Engineer: What surface does the binder cover on this Acinetobacter repeat domain-containing protein?
The target is MKTKLLLCISTLIFSNLSRAEIVNATELKPFSNVRVSMQRMLHSKEGRYFLSLYAGIWNPHATLYDFVYQQEINLKGLQKGDQLTLKSVDSDQVENGQYQFTGLLDSNTGDLKAQLSKSDHSFEQSIHFEPVIKILNKPNFVFKFYGLDNLNESYSTVLKQLDVVNKNNNTVAQSLTGFTAFPKSIGYMDINFDGYYDIVLSDISQGRSIKDKRYIYWMYNPKTQQFQRSPQLEKIAGFPDLHGEKQQVDFGNGQLYQVENGLLNRIE
The starting minibinder, 73 residues long, is MSEEIKEELKIIEKAIEKYLDGEYSKETVEGIKKLENVKHKKVKDKYEQISKGGRYSPFDLAEVLELIKNILK

In silico complex, binder last:
Amino acid sequence: MKTKLLLCISTLIFSNLSRAEIVNATELKPFSNVRVSMQRMLHSKEGRYFLSLYAGIWNPHATLYDFVYQQEINLKGLQKGDQLTLKSVDSDQVENGQYQFTGLLDSNTGDLKAQLSKSDHSFEQSIHFEPVIKILNKPNFVFKFYGLDNLNESYSTVLKQLDVVNKNNNTVAQSLTGFTAFPKSIGYMDINFDGYYDIVLSDISQGRSIKDKRYIYWMYNPKTQQFQRSPQLEKIAGFPDLHGEKQQVDFGNGQLYQVENGLLNRIE
Amino acid sequence: MSEEIKEELKIIEKAIEKYLDGEYSKETVEGIKKLENVKHKKVKDKYEQISKGGRYSPFDLAEVLELIKNILK
């Protein structure tokens, strides 16, 4: 009995040492100023509006869906701290001067107190958005990033490791490795609409076909409290466009998926 | 690299930076559209890789920007 326990302990230690040796042997460097783009799925309390919000320090944007008029308004702009200032854009992604959307995003609750107005002053409405899926004990993570100088010169650095840090106690909950990703930006979004955010990395490893762009998905599993890599999602070329109002994910080029019970099923 | 190609890349670089900083003017969007016919082979190959899905994301444009910055060093 004790011999079996020792073998299990030795196996776990060996696995951790293998990761640590890879880190030490390859001159991994900490990176700062990595932009984390968070997508939030919000709805108005009265049910008229759905907001797909890409929040974060870099290029915040949103799609506002109005169920009364069956209308989508694309919004782009700035986020400074908790304050969002967005403007409507046309189909060519050019500001069209029709709508302004401002709001205060509560980072603790995910609630957004917003103002939607037309520039011609014919319309103004206060809207209280809340998360579509509320998680009572949602984990509070921050990320630390590590990587290497890149010898091939297409990119100056590459991301090799992402540490998931529990903000409440400042301990590393998980170290994500086994990839080569773009180091300047990551996605943190709810890919399967289960209310838990998932990590999306841009795959820049060698050996992939130049004909299509692939991403690395680390899906959060609340039962194990760990991120799990999804080789199945990595086979899909194209960046996911999350349609939380329909619980669909569109990867482009006819690759549309319906999400049911946290599982993605190809529609067409 | 010819001076014409270098100047085209500088125009595209500036347009991507403005776009990622939240400026969506017609001039900025037209500058990004120069990627469709960009002459530099590595940049054209990268653009073709990202455009296969039909839309840009912040990751895609940021990757193109980093590639251009490294070429222009």
């Amino acid at each position: 009995m004790k011999t079996k326990l020792l073998l299990c302990i030795s196996t776990l230690i060996f696995s951790n040492l293998s990761r640590a040796e890879i880190v030490n042997a390859t001159e991994l460097k900490p990176f700062s100023n990595v932009r984390v783009s968070m997508q939030r799925m919000l709805h108005s309390k009265e049910g008229r509006y759905f907001l797909s919000l890409y929040a974060g320090i870099w290029n915040p944007h949103a799609t506002l869906y109005d169920f009364v008029y069956q209308q989508e308004i694309n919004l782009k702009g700035l986020q400074k701290g908790d304050q969002l200032t967005l403007k409507s854009v046309d189909s060519d992604q050019v500001e069209n001067g029709q709508y302004q959307f401002t709001g205060l995003l509560d980072s603790n609750t995910g609630d957004l107190k917003a103002q939607l107005s037309k520039s011609d002053h014919s319309f103004e409405q206060s809207i209280h958005f809340e998360p579509v899926i509320k998680i009572l004990n949602k984990p509070n993570f921050v990320f630390k990033f590590y990587g290497l100088d890149n010898l091939n010169e297409s990119y100056s650095t590459v991301l090799k490791q992402l540490d998931v840090v529990n903000k409440n106690n400042n301990t590393v909950a998980q170290s994500l490795t086994g990839f080569t990703a773009f180091p300047k930006s990551i996605g943190y979004m709810d890919i399967n609409f289960d209310g838990y955010y998932d990590i999306v990395l841009s795959d820049i490893s060698q050996g992939r076909s130049i004909k299509d762009k692939r991403y690395i998905y680390w899906m959060y599993n609340p039962k194990t409290q760990q991120f799990q890599r999804s080789p199945q999602l990595e086979k899909i070329a194209g960046f996911p466009d999350l349609h939380g109002e329909k619980q669909q994910v569109d990867f482009g080029n006819g690759q549309l998926y319906q999400v049911e019970n946290g599982l993605l099923n190809r529609i067409e | 690299m010819s001076e014409e190609i270098k100047e085209e890349l500088k125009i595209i670089e500036k347009a991507i930076e403005k776009y990622l900083d939240g400026e969506y003017s017609k001039e900025t969007v037209e500058g990004i559209k120069k990627l469709e016919n960009v002459k530099h082979k590595k940049v054209k190959d990268k653009y073709e890789q990202i455009s296969k899905g039909g839309r840009y994301s912040p990751f895609d444009l940021a990757e193109v920007l980093e590639l251009i910055k490294n070429i222009l060093k």

Analyst: It covers strands and loops that mix aromatic and charged side chains, with its fourth helix against target W58, F182 and Y215. All structures and binding effects here are computed rather than measured.

Engineer: Is the S25E/K46E/P58A/N70S variant better, worse or the same compared with the start?

Analyst: Far worse, by prediction. In the start, binder K46 in helix 3 hydrogen-bonds to target Y155. In helix 4, P58 rests against target N59 and H61, and N70 bonds to the target S154 backbone, which a shorter serine may not reach. The variant has no reliable pose, so the cause stays open.

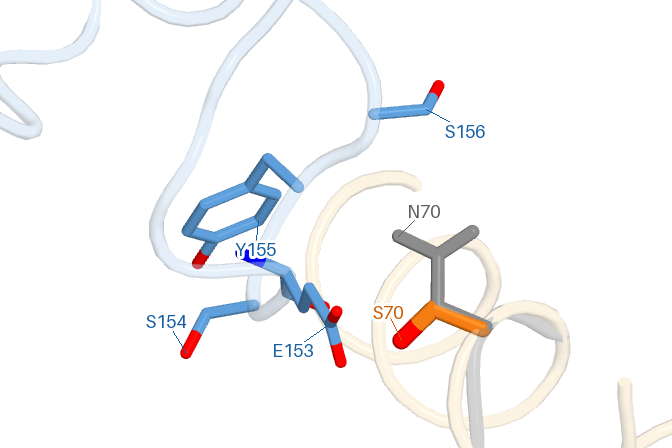
N70S is laid onto the earlier pose near target S154 and Y155, with the old side chain gray, the new one orange and the target blue. In every panel, a dashed line is a polar contact in that particular model; some don't hold up in repeat predictions, and the text doesn't count them.

Engineer: Would you classify L20W/K26R as affinity-enhancing, affinity-reducing or neutral?

Analyst: About neutral in the prediction. In helix 1, tryptophan extends the leucine's contact with target W58 to R35 and N59, while binder R26 in helix 2 settles against target V94. Binder Y24 and D60 lose hydrogen bonds to target N59 and Y215, perhaps offsetting the gains. The start remains the best design so far.

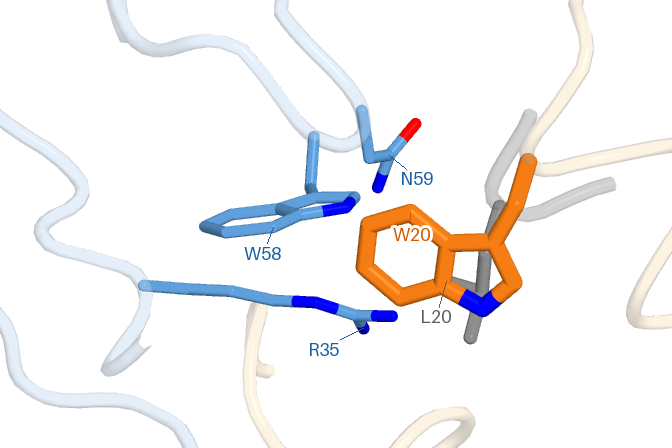
L20W is shown with target R35, W58 and N59.

Engineer: Would L20F/Y24R/E66Q be preferred over the start?

Analyst: No, the start is predicted to bind better. Its loop residue Y24 lies against target K76 and E95, and its E66 in helix 4 forms a salt bridge with target K184. Arginine could repel K76, and glutamine lacks the bridging charge, but no dependable pose confirms either idea.

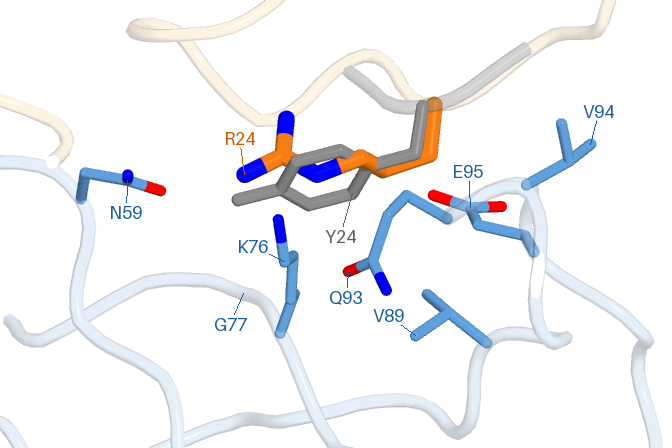
Y24R is laid onto the earlier pose near target N59, K76 and E95.

Engineer: How would you describe the impact of Y24D/S25I/Q49T/E66I?

Analyst: Most likely strongly negative, as modelled. Aspartate puts negative charge near target E95, and isoleucine cannot keep binder E66's bonds to target S156 and K184. Threonine also shortens binder Q49, which meets target I210, D212 and K213. With the placement uncertain, these are only possible causes.

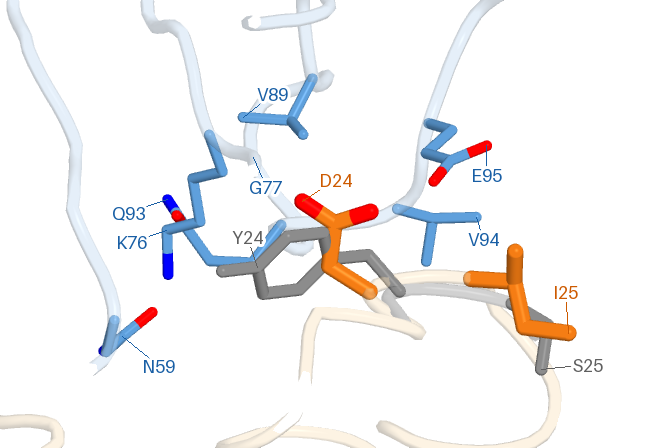
Y24D and S25I are laid onto the earlier pose near target K76, V94 and E95.

Engineer: Is L20I/E66L/L67F better, worse or the same?

Analyst: Predicted to be far worse, with no trustworthy pose. Leucine removes binder E66's polar bonds, and phenylalanine adds bulk where binder L67 meets target S154. Either might hurt, as might reshaping the contact with target W58.

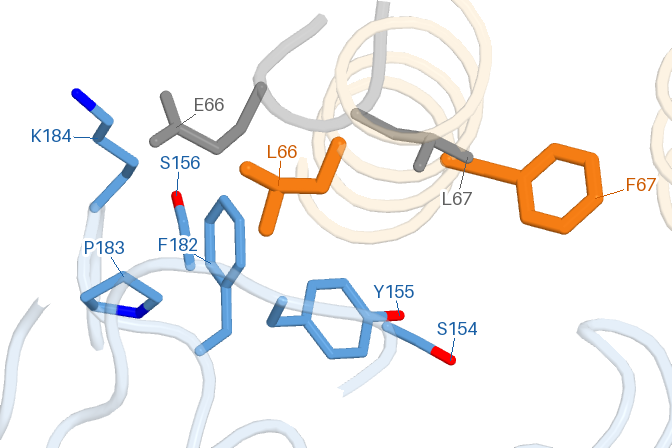
E66L and L67F are shown with target S154, F182 and K184.

Engineer: How would you classify Y19F/D21P/R55Q/A62V?

Analyst: Affinity-reducing in the prediction, without a settled pose. Binder Y19 loses the hydroxyl that can bond to target K76, and proline may disturb helix 1. Glutamine removes the loop's positive charge beside target D241, and valine may crowd target W58 and F182. The start still stands.

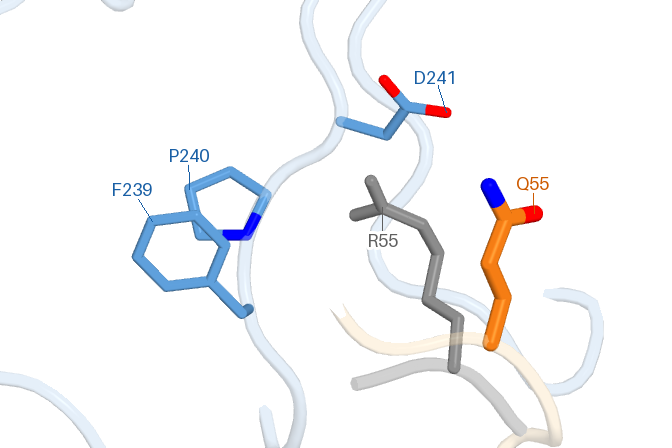
R55Q is laid onto the earlier pose near target F239 and D241.

Engineer: Would L20D/R55K/S57G be preferred?

Analyst: Yes, it is predicted to bind better and becomes the best design so far. Where arginine only lay against target D241, binder K55 adds a salt bridge, plus backbone hydrogen bonds to target F239 and F251. Binder D20 still meets target W58, while G57 largely leaves target F239. The lysine is a plausible cause, though it is not isolated.

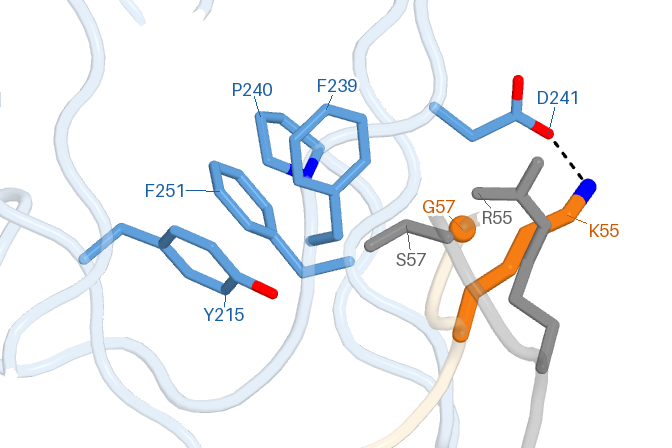
R55K and S57G are shown with target F239, D241 and F251.

Engineer: What is the impact of Q49W/K52S/K55L/E63V on that design?

Analyst: Strongly negative, the prediction suggests. Leucine and valine cannot form the salt bridges from binder K55 to target D241 and from binder E63, in helix 4, to target K213. The helix 3 edits also alter contacts around target I210 and K211. No firm pose separates these effects.

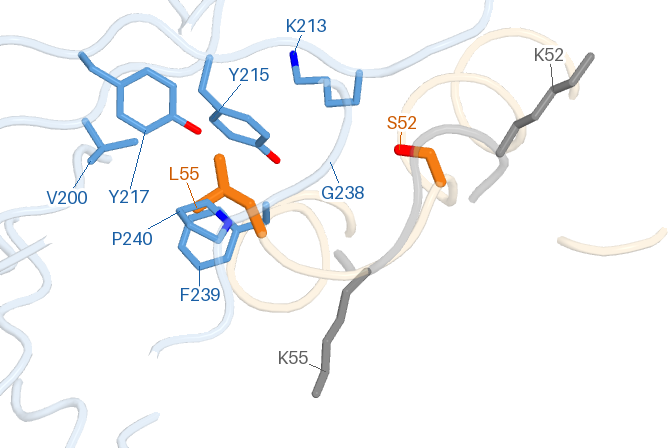
K55L and K52S are laid onto the earlier pose near target K213, Y215 and F239.

Engineer: Is E48D/K55Y/P58R/E66S better, worse or the same?

Analyst: Far worse in the model, with its placement unresolved. Binder K55 and E66 lose the charges that pair with target D241 and K184, which may explain it. Arginine also adds bulk where binder P58 only brushes target W58 and N59.

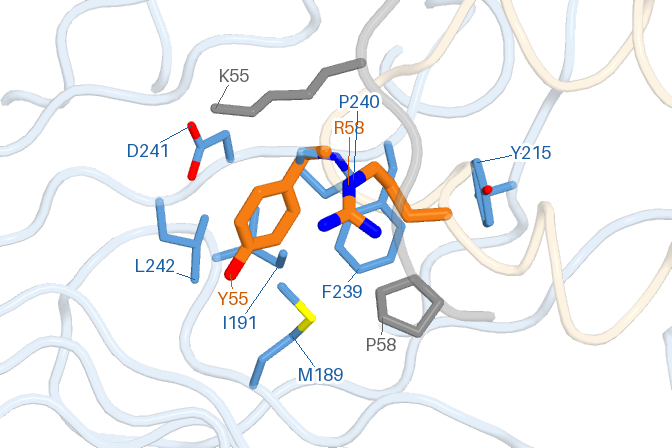
K55Y and P58R are laid onto the earlier pose near target Y215, F239 and D241.

Engineer: How would you classify K33N/G54Y/K55A?

Analyst: Strongly affinity-reducing, by computation. Binder K33 in helix 2 and K55 give up the charges that bridge to target D92 and D241. Tyrosine may also fit poorly in place of the loop glycine beside target F251 and G252, though there is no reliable pose to check.

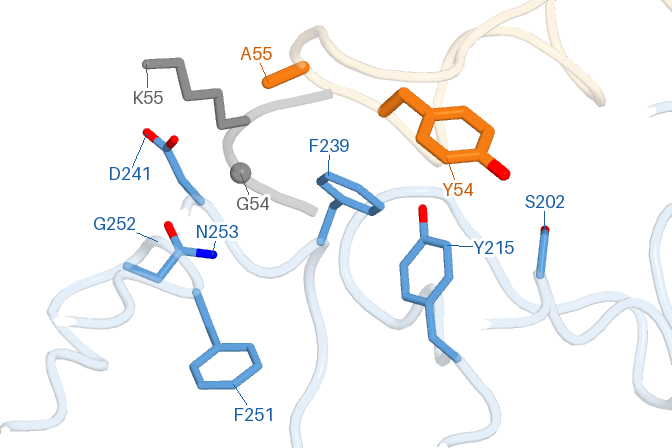
K55A and G54Y are shown with target D241, F251 and G252.

Engineer: Would K33R/G53A/E63D be preferred?

Analyst: No, the best design so far is predicted to bind far better. The charges are kept, so geometry may matter: aspartate could fall short of target S202 and K213, and alanine could disturb binder G53's backbone bond from helix 3 to target G238. The variant's pose is too uncertain to tell.

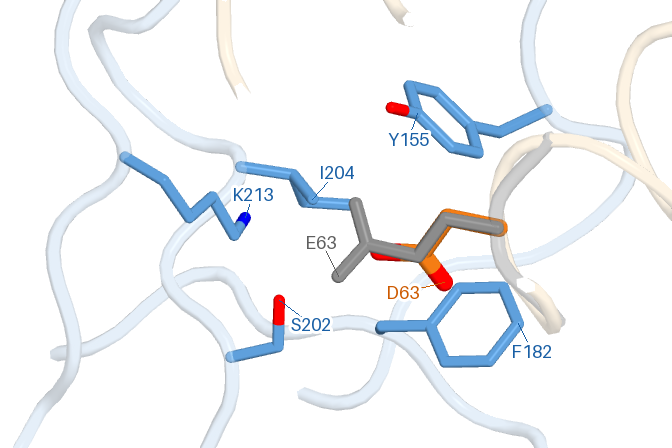
E63D is laid onto the earlier pose near target F182, S202 and K213.

Engineer: What is the impact of Y24T/P58S?

Analyst: Positive, by prediction, and both edits carry forward. Binder T24 gives up tyrosine's bond to target G77 but keeps the backbone pairing with target E95, adds a hydrogen bond to it and touches V89. Binder S58 hydrogen-bonds to target N59, which proline only grazed. Small hydroxyl side chains seem to suit these polar spots, even though binder E66 loses its salt bridge.

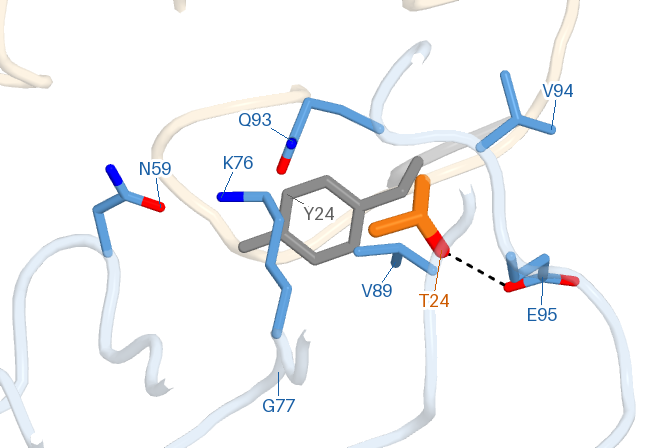
Y24T is shown with target K76, V89 and E95.

Engineer: Is K26R/K33Y/K46I/G53S better, worse or the same?

Analyst: Predicted to be worse, so it is set aside. Binder Y33 trades the salt bridge with target D92 for a hydrogen bond, and I46 loses lysine's bond to target Y155. Binder S53 gains contact with target F239, but D20 leaves target W58. The losses plausibly outweigh the gains.

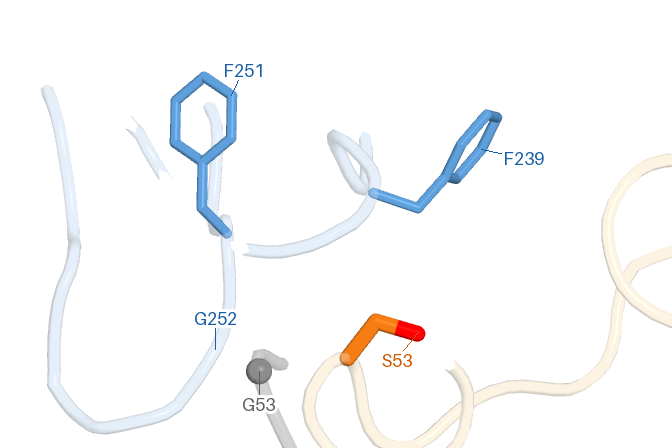
G53S is shown near target F239, F251 and G252, with the old binder laid onto the new pose.

Engineer: How would you classify S25K/K26R/S51V/G57S?

Analyst: Affinity-enhancing, as predicted, and it is kept. Binder R26 now rests against target V94, restored S57 meets target F239, and K55 reaches target D250. Binder K25 only skims the target and V51 makes no steady contact, so contacts don't explain their roles. R26 also appears in neutral and worse variants, so it cannot take the credit alone.

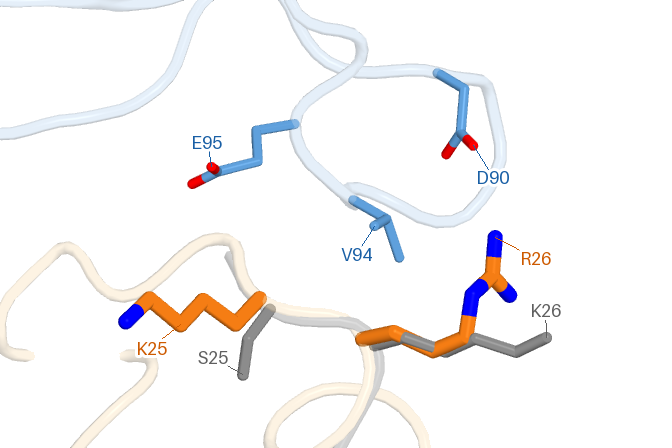
S25K and K26R are shown with target D90, V94 and E95.

Engineer: Which design is best overall, and what does this target want?

Analyst: That last variant, L20D/Y24T/S25K/K26R/S51V/R55K/P58S relative to the start, is predicted to bind far better than the start, with a confident interface.
Its sequence is MSEEIKEELKIIEKAIEKYDDGETKRETVEGIKKLENVKHKKVKDKYEQIVKGGKYSSFDLAEVLELIKNILK

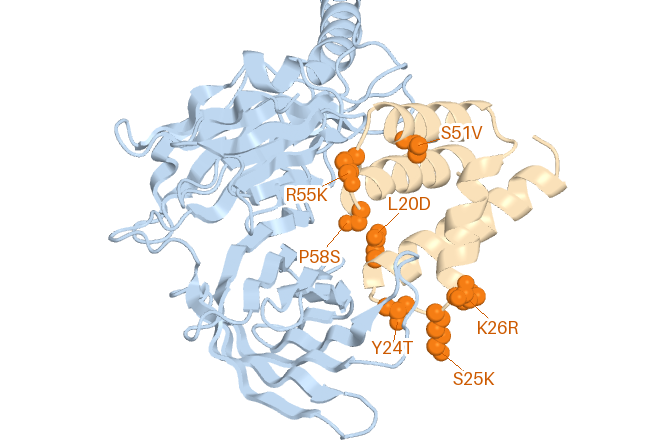
The final complex shows the target in pale blue and the binder in pale orange, with side chains that differ from the start as orange spheres.

Analyst: The predictions favor a helix 4 with aromatic F59 against target W58, Y215 and F239, small A62 against target W58 and F182, and glutamates at 63 and 66 near target K213 and K184. Around it they favor matched charges: binder K55 with target D241 and D250, binder K33 with target D92, and binder D20 with target R35. Small hydroxyl side chains suit binder positions 24 and 58, facing target E95 and N59.

They disfavor removing the charge at binder 33, 55 or 66, replacing binder E63, and enlarging the binder's glycines at 53 and 54. Every variant combines edits, so each single-position preference remains an inference.